# Designing a minibinder against a Duganella DUF3037 protein

The target is a DUF3037 domain-containing protein from Duganella, and the sequence used here may be just one domain of it.

Target sequence: MANSIMTAACHYAIVRFTPFIETGEFANVGVVIFSPDARYFGFKLLSSDFTRVTDFFRTLDAKVVKSTMSSLRDELERLSNLMSQPGTPNRSGIWTELIKPRETMLRFSDSRLVLAQDCQSKLIELYDYYVDHEKARIR

Starting minibinder, 91 residues: GLDYEKLLELFKKNSEDFKSLPKKLQKKFTKKMKKAIKTKKFKKFIEDQVDFEDPEEGMVLFFNVILKAFLKKENGEKVDGLDYELQSFLN

Co-folded model of the target and the binder:
Amino acid sequence: MANSIMTAACHYAIVRFTPFIETGEFANVGVVIFSPDARYFGFKLLSSDFTRVTDFFRTLDAKVVKSTMSSLRDELERLSNLMSQPGTPNRSGIWTELIKPRETMLRFSDSRLVLAQDCQSKLIELYDYYVDHEKARIR
Amino acid sequence: GLDYEKLLELFKKNSEDFKSLPKKLQKKFTKKMKKAIKTKKFKKFIEDQVDFEDPEEGMVLFFNVILKAFLKKENGEKVDGLDYELQSFLN
Repeated sequence: MANSIMTAACHYAIVRFTPFIETGEFANVGVVIFSPDARYFGFKLLSSDFTRVTDFFRTLDAKVVKSTMSSLRDELERLSNLMSQPGTPNRSGIWTELIKPRETMLRFSDSRLVLAQDCQSKLIELYDYYVDHEKARIR
Repeated sequence: GLDYEKLLELFKKNSEDFKSLPKKLQKKFTKKMKKAIKTKKFKKFIEDQVDFEDPEEGMVLFFNVILKAFLKKENGEKVDGLDYELQSFLN
């Protein structure tokens, strides 16, 4: 219980499946979060039911969607392990490099800041808002 | 938008971190922060990049985040990331 941070600033970005750059259309498929003060990096990705992506982007092969998501998951797992090591230098630079614009189907939104007492709880809340639309459902 | 001057004064009144500082540092932070909150760069940063559940309460808490970045600079600490960006608003 020691050293709980009462409130920390967390950087977050939304993972967007953007198969066709020229149309500007995308589906939110995950969230990544980083707090240098709390020494926390976490992520949550859409995992087993990709129909929300494939139903919207009907020309996509479901195998491509699944493999693309799996590849990002593996990358984020390796990054999480790296970020968790006590001596890892320049964690903020690693974050910045992660979220840079990419020429791939998986892209990140601009980074935003949020205040959180617990980064893991905030990650889940952001995922529920942006991907599962728990709080975002509007009449 | 937010009334940043009102919220800065509320922060100064309620923050134990701010009130515990030597008065010289309180004055220095206040002077720099009053200048920063008037700039388009600062206002756009808050509006575009910072999410608040409660905008007024959130901004008051965020002034404390900025204060901590300011103090790192005053103490000669090396910083990067958000702390560096926040310090730049107070130049």

The target's site includes strand residues A8, A9, H11, Y12, F34 and R112 through L115. Loops contribute M6, T7 and S111, and helices add P36, D37, S92, W95, K122, E125 and Y130. The binder meets it with helices 4, 5 and 6 and neighbouring loops.

All structures and binding effects described here are computed, not measured. Each mutant is made from and compared with the current lead, the best design so far, which at first is the starting sequence. Substitutions are always in the binder.

## Contacts along the target's strands

Binder L61, in helix 5, rests against target L115. What does L61→F do?

Prediction: The mutant is predicted to bind worse, and its position on the target is uncertain. A rigid aromatic ring may fit poorly where leucine sat.

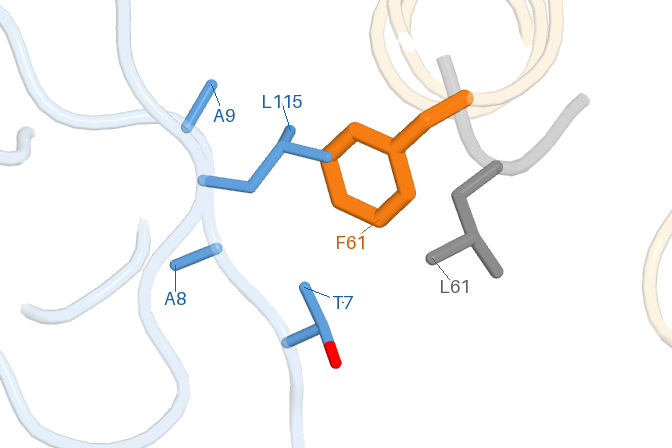
L61→F near target T7, A8, A9 and L115, with the old side chain gray, the new one orange and target residues blue. The close-ups each come from a single predicted structure, whose polar contacts are dashed; the text goes by what most predictions agree on, which may be fewer bonds.

Binder loop residue D51 lies against target Y12 and hydrogen-bonds to it, forms a salt bridge with R112, and shares a backbone hydrogen bond with L113. How does D51→L fare?

Prediction: It is a poorer predicted binder, with no reliable placement. Leucine is similar in size to aspartate but can make neither the side-chain hydrogen bond nor the salt bridge, which probably explains the loss.

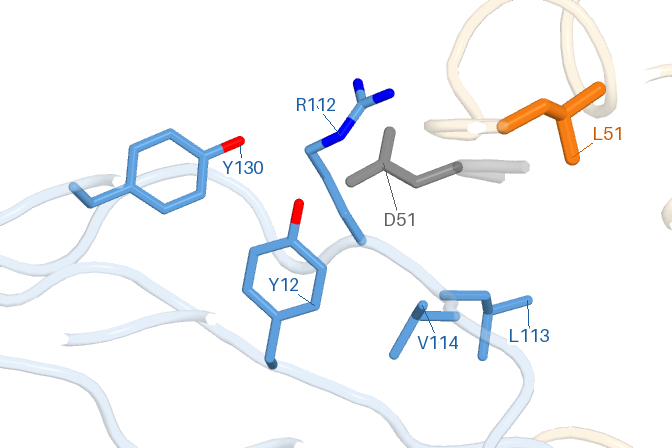
D51→L, overlaid on the current lead's pose, with target Y12, R112, L113, V114 and Y130.

Binder L61 contacts target L115, while L82 in helix 6 contacts target H11 and L113. What follows from L61→Y/L82→A?

Prediction: This pair is predicted to bind worse and has no dependable pose. Tyrosine may repeat the difficulty of a ring at 61, and alanine gives up hydrophobic surface at 82, but their effects cannot be separated.

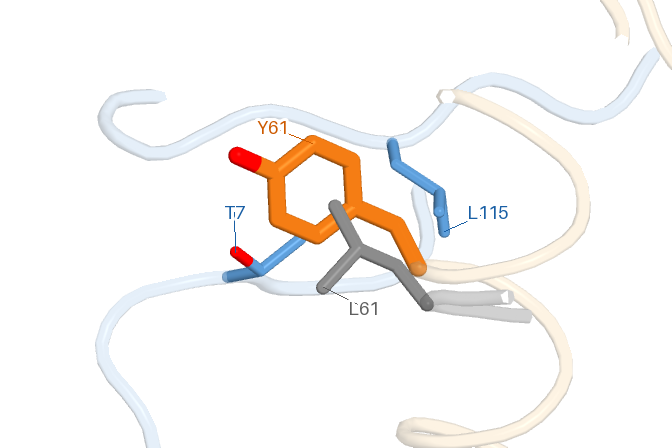
L61→Y with target T7 and L115.

What happens with L82→Y alone, replacing the leucine that sits against target H11 and L113?

Prediction: The result is a poorer predicted binder whose docking is unclear. The space beside these strand residues may suit a compact aliphatic group more than a long ring with a polar tip.

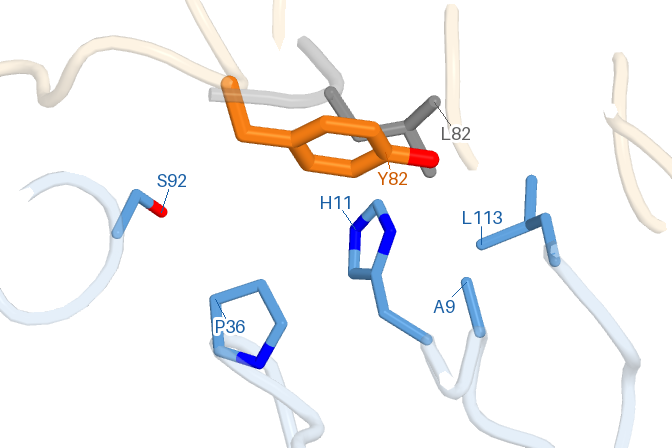
L82→Y with target A9, H11, P36, S92 and L113.

Binder F52, in a loop, grazes target L115, and F62 in helix 5 lightly brushes L113 and L115. What is the effect of F52→Y/F62→P?

Prediction: The mutant is predicted to bind worse, and no trustworthy pose emerges. Proline lacks the backbone NH that a helix needs and may distort helix 5, though the added hydroxyl at 52 could also contribute.

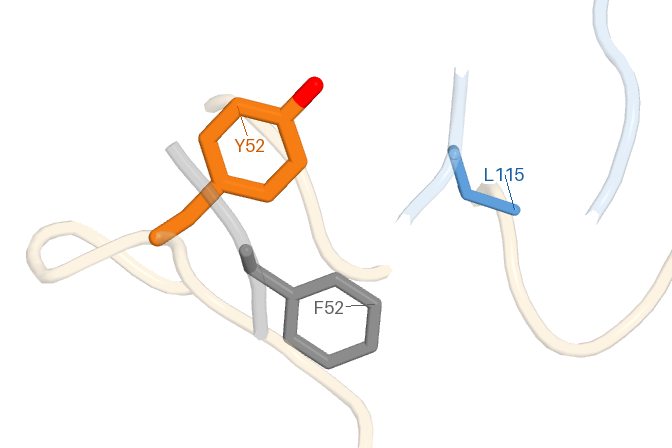
F52→Y, overlaid on the current lead's pose, with target L115.

## The target's N-terminal loop and charged rim

Binder K68, in helix 5, has no consistent contact with the target. Does K68→R change anything?

Prediction: This mutant is predicted to bind far better and becomes the current lead. R68 lies against target M6 and hydrogen-bonds to the backbone of T7. Elsewhere, binder D51 gains close contact with target R112, and F52 with L115. Since the charge is unchanged, the advantage probably comes from arginine's longer reach and its flat guanidinium group, which can both cover a surface and donate hydrogen bonds.

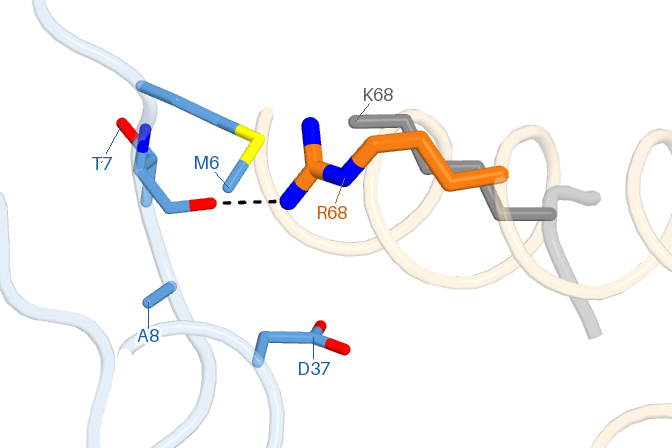
K68→R with target M6, T7, A8 and D37.

Binder loop residue E53 sits near the similarly charged target E125, and R68 engages target M6 and T7. How does E53→S/R68→P compare?

Prediction: It is a far poorer predicted binder and cannot be placed with confidence. Proline removes the arginine side chain and may bend helix 5, a plausible cause, although the serine's share is unknown.

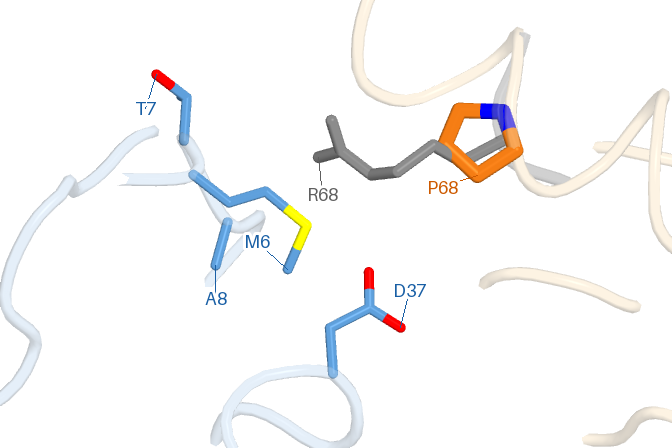
R68→P, overlaid on the current lead's pose, with target M6, T7, A8 and D37.

Binder E53 is close to target E125, and D80, in another loop, only skims target S92. What comes of neutralizing both with E53→Q/D80→S?

Prediction: The double mutant is predicted to bind worse. Q53 finds no steady partner, and S80 remains in faint contact with S92. Binder D51 loses its salt bridge to target R112 and its contact with V114. Any relief from repulsion by E125 seems outweighed, perhaps by this loosening at D51, but neither substitution can be singled out.

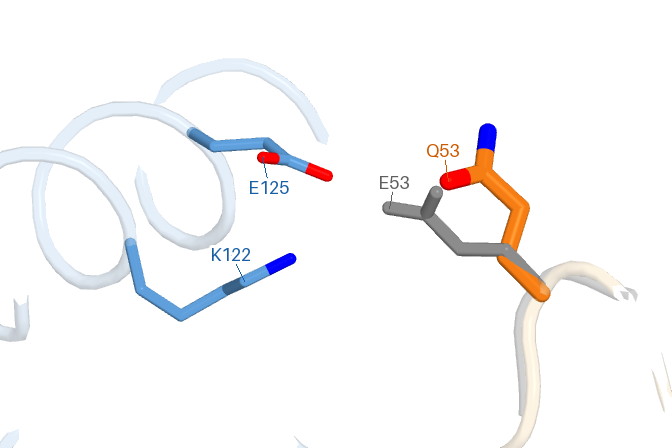
E53→Q with target K122 and E125.

## The strand edge and the surface around target D37

Binder Q49, in helix 4, shares a backbone hydrogen bond with target L113, and D83 in helix 6 lies near the negative charge of target D37. What does Q49→M/D83→P bring?

Prediction: This combination is predicted to bind far worse. M49 keeps the backbone bond and P83 contacts L113, but the binder shifts. Its F62 gains contact with L113 and its R68 pairs with D37, while the binder-to-target contacts D51–R112 and L82–L113 and the K72–D37 salt bridge are lost. Proline may disturb helix 6, though methionine could be partly responsible.

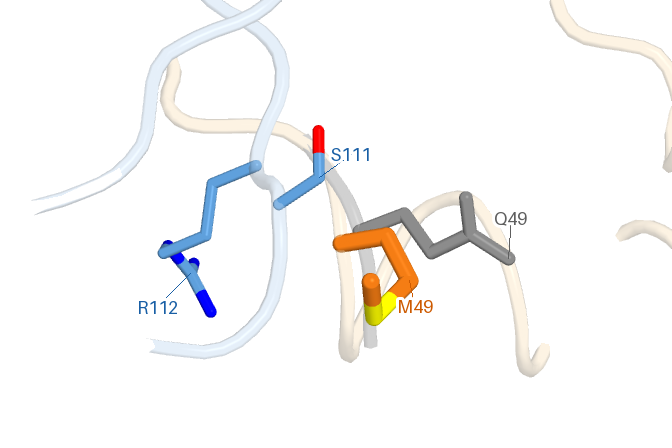
Q49→M with target S111 and R112.

With binder D83 near target D37, what does the conservative substitution D83→E do?

Prediction: A poorer predicted binder results. E83 is still close to D37; binder R68 gains a salt bridge to D37, and D51 loses contact with target V114. The longer acid apparently leaves the repulsion unresolved, and the extra salt bridge is not enough to compensate.

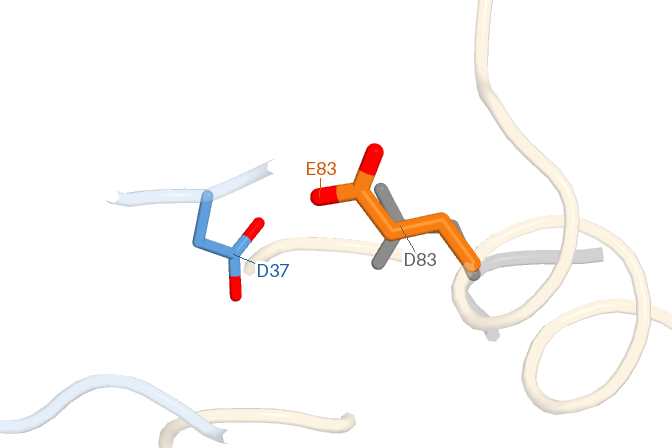
D83→E with target D37.

In the current lead, binder D51 hydrogen-bonds to target Y12, pairs with and lies against R112, touches V114, and shares a backbone bond with L113. How does D51→W perform?

Prediction: The mutant is predicted to bind far worse. W51 retains the L113 backbone bond and the V114 contact, but not the interactions with Y12 and R112. Binder D48 also loses its backbone hydrogen bond to R112, and R68 leaves target M6. Hydrophobic bulk appears to be no replacement for a carboxylate here.

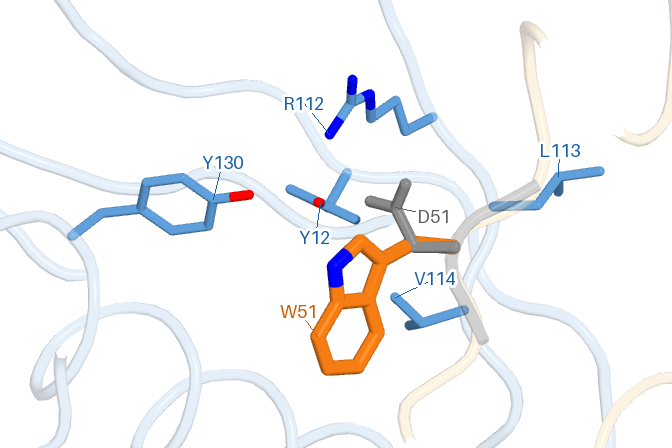
D51→W with target Y12, R112, L113, V114 and Y130.

Binder Q49 holds target L113 backbone to backbone. What if its side chain is shortened by Q49→N?

Prediction: It is a poorer predicted binder. The backbone bond survives, so the contacts do not explain the result. Asparagine's lower preference for helices is one possibility.

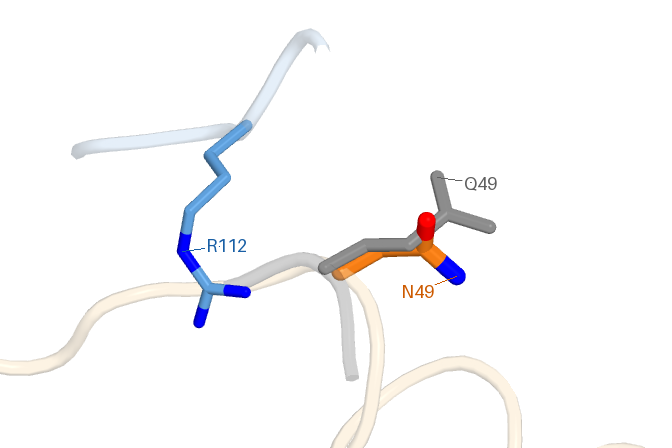
Q49→N with target R112.

Binder D51 engages target Y12 and R112 through V114. What does D51→L do now that R68 is present?

Prediction: Here the mutant is predicted to bind far worse, again without a reliable pose. The contacts at R68 apparently cannot make up for the missing acid at 51.

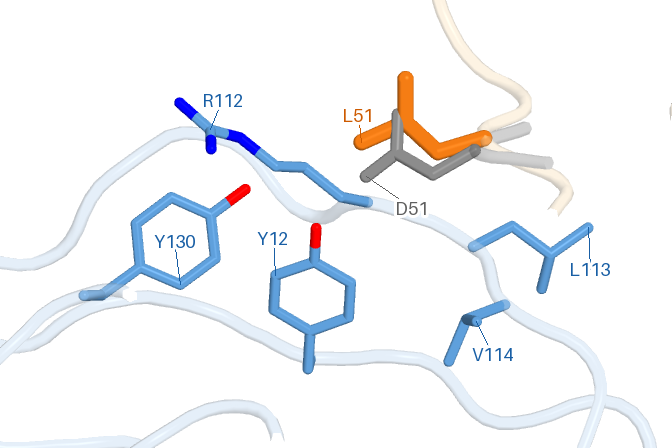
D51→L with target Y12, R112, L113, V114 and Y130.

## Binder helices 5 and 6 and their surroundings

Neither binder A69, in helix 5, nor Q87, in helix 6, touches the target consistently. What is the outcome of A69→K/Q87→L?

Prediction: This mutant is a far better predicted binder, and both substitutions join R68 in the current lead. K69 forms a salt bridge with target D37, while L87 has no steady target contact. The binder shifts, bringing its F62 against target L113, V65 against T7 and D80 against P36. It gives up the K72–D37 salt bridge, along with close packing of D51 with R112 and L82 with L113. Lysine at 69 may be a better placed partner for D37, but leucine could help indirectly, so the gain belongs to the pair.

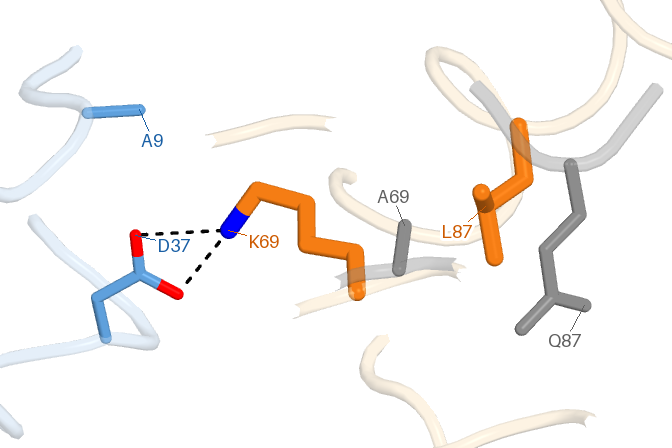
A69→K/Q87→L, with target A9 and D37 drawn.

Binder K24, in helix 3, has no regular target partner, and L61 now just grazes target T7 and L115. What about K24→D/L61→E?

Prediction: The mutant is predicted to bind about as well as the current lead, which stays. D24 also lacks steady contact, while E61 hydrogen-bonds to T7 and lies against T7 and L115. The new bond may merely repay the cost of bringing a charge into the interface.

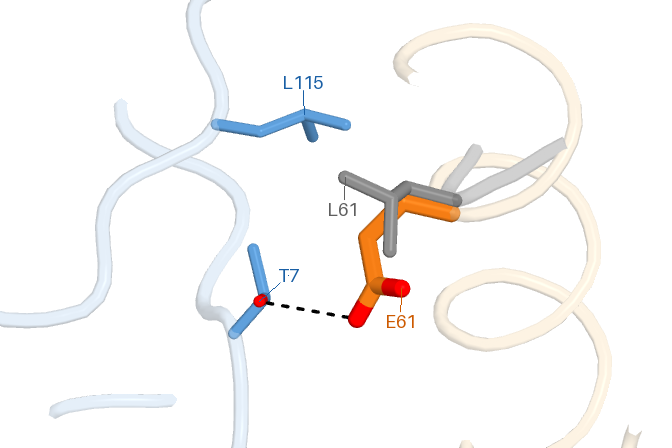
L61→E from the double mutant, with target T7 and L115.

What does L61→E do by itself, replacing that light contact with target T7 and L115?

Prediction: Predicted binding is again essentially unchanged, and the substitution is not kept. E61 hydrogen-bonds to T7, and binder D51 gains a salt bridge with target R139. The similar result suggests that K24→D matters little. Position 61 seems to accept a flexible polar side chain, whereas rings fared poorly in the starting design.

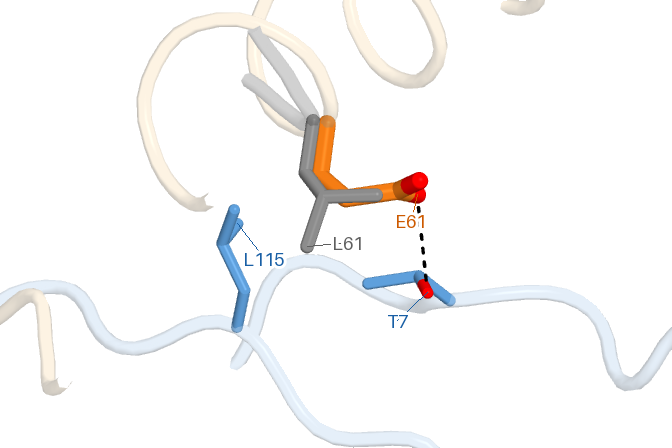
L61→E as a single substitution, with target T7 and L115.

Binder E53 now forms a salt bridge with target K122 while remaining near E125, and R68 contacts target M6 and the T7 backbone. How does E53→Q/R68→Q turn out?

Prediction: It is predicted to bind worse. Neither glutamine holds a steady target contact. Binder F45 gains contact with target L113, but V65 leaves T7, D83 leaves P36, and L82 loses a backbone hydrogen bond to S92. Both removed side chains had partners, so either loss could be responsible.

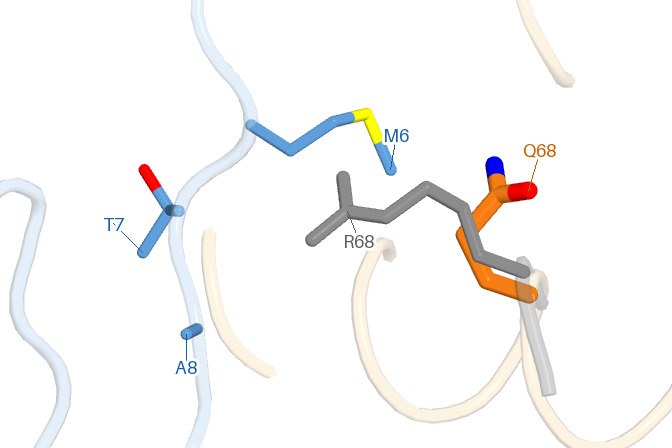
R68→Q with target M6, T7 and A8.

## What this target wants from a binder

The best design overall carries K68→R/A69→K/Q87→L. It is predicted to bind far better than the starting design, with a confidently modelled interface.

Final sequence: GLDYEKLLELFKKNSEDFKSLPKKLQKKFTKKMKKAIKTKKFKKFIEDQVDFEDPEEGMVLFFNVILRKFLKKENGEKVDGLDYELLSFLN

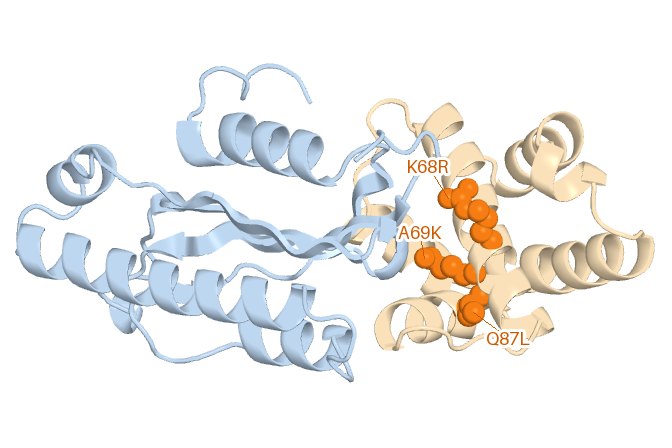
The final complex, with the target pale blue, the binder pale orange and side chains that differ from the start shown as orange spheres.

The predictions favor a binder that follows the target strand from R112 to L115. Binder D48, Q49 and D51 make hydrogen bonds involving the backbone there, with aspartate at 51 also engaging target Y12 and R112. Glutamine is preferred to asparagine at 49. Hydrophobic binder residues V50, F52, F62 and L86 cover target L113 and L115, while L82 nestles among target H11, F34, S92 and W95.

Around this core, they favor arginine at binder position 68 for target M6 and T7. Lysine at 69, facing target D37, is favored together with leucine at 87. Binder E53 pairs with target K122 and D80 hydrogen-bonds to S92, though neither was changed alone. Position 61 tolerates leucine or glutamate.

The predictions argue against hydrophobic replacements at 51, aromatic rings at 61, tyrosine at 82 and glutamate at 83. Every mutant with a new helical proline was also a poorer predicted binder, although each carried a second substitution.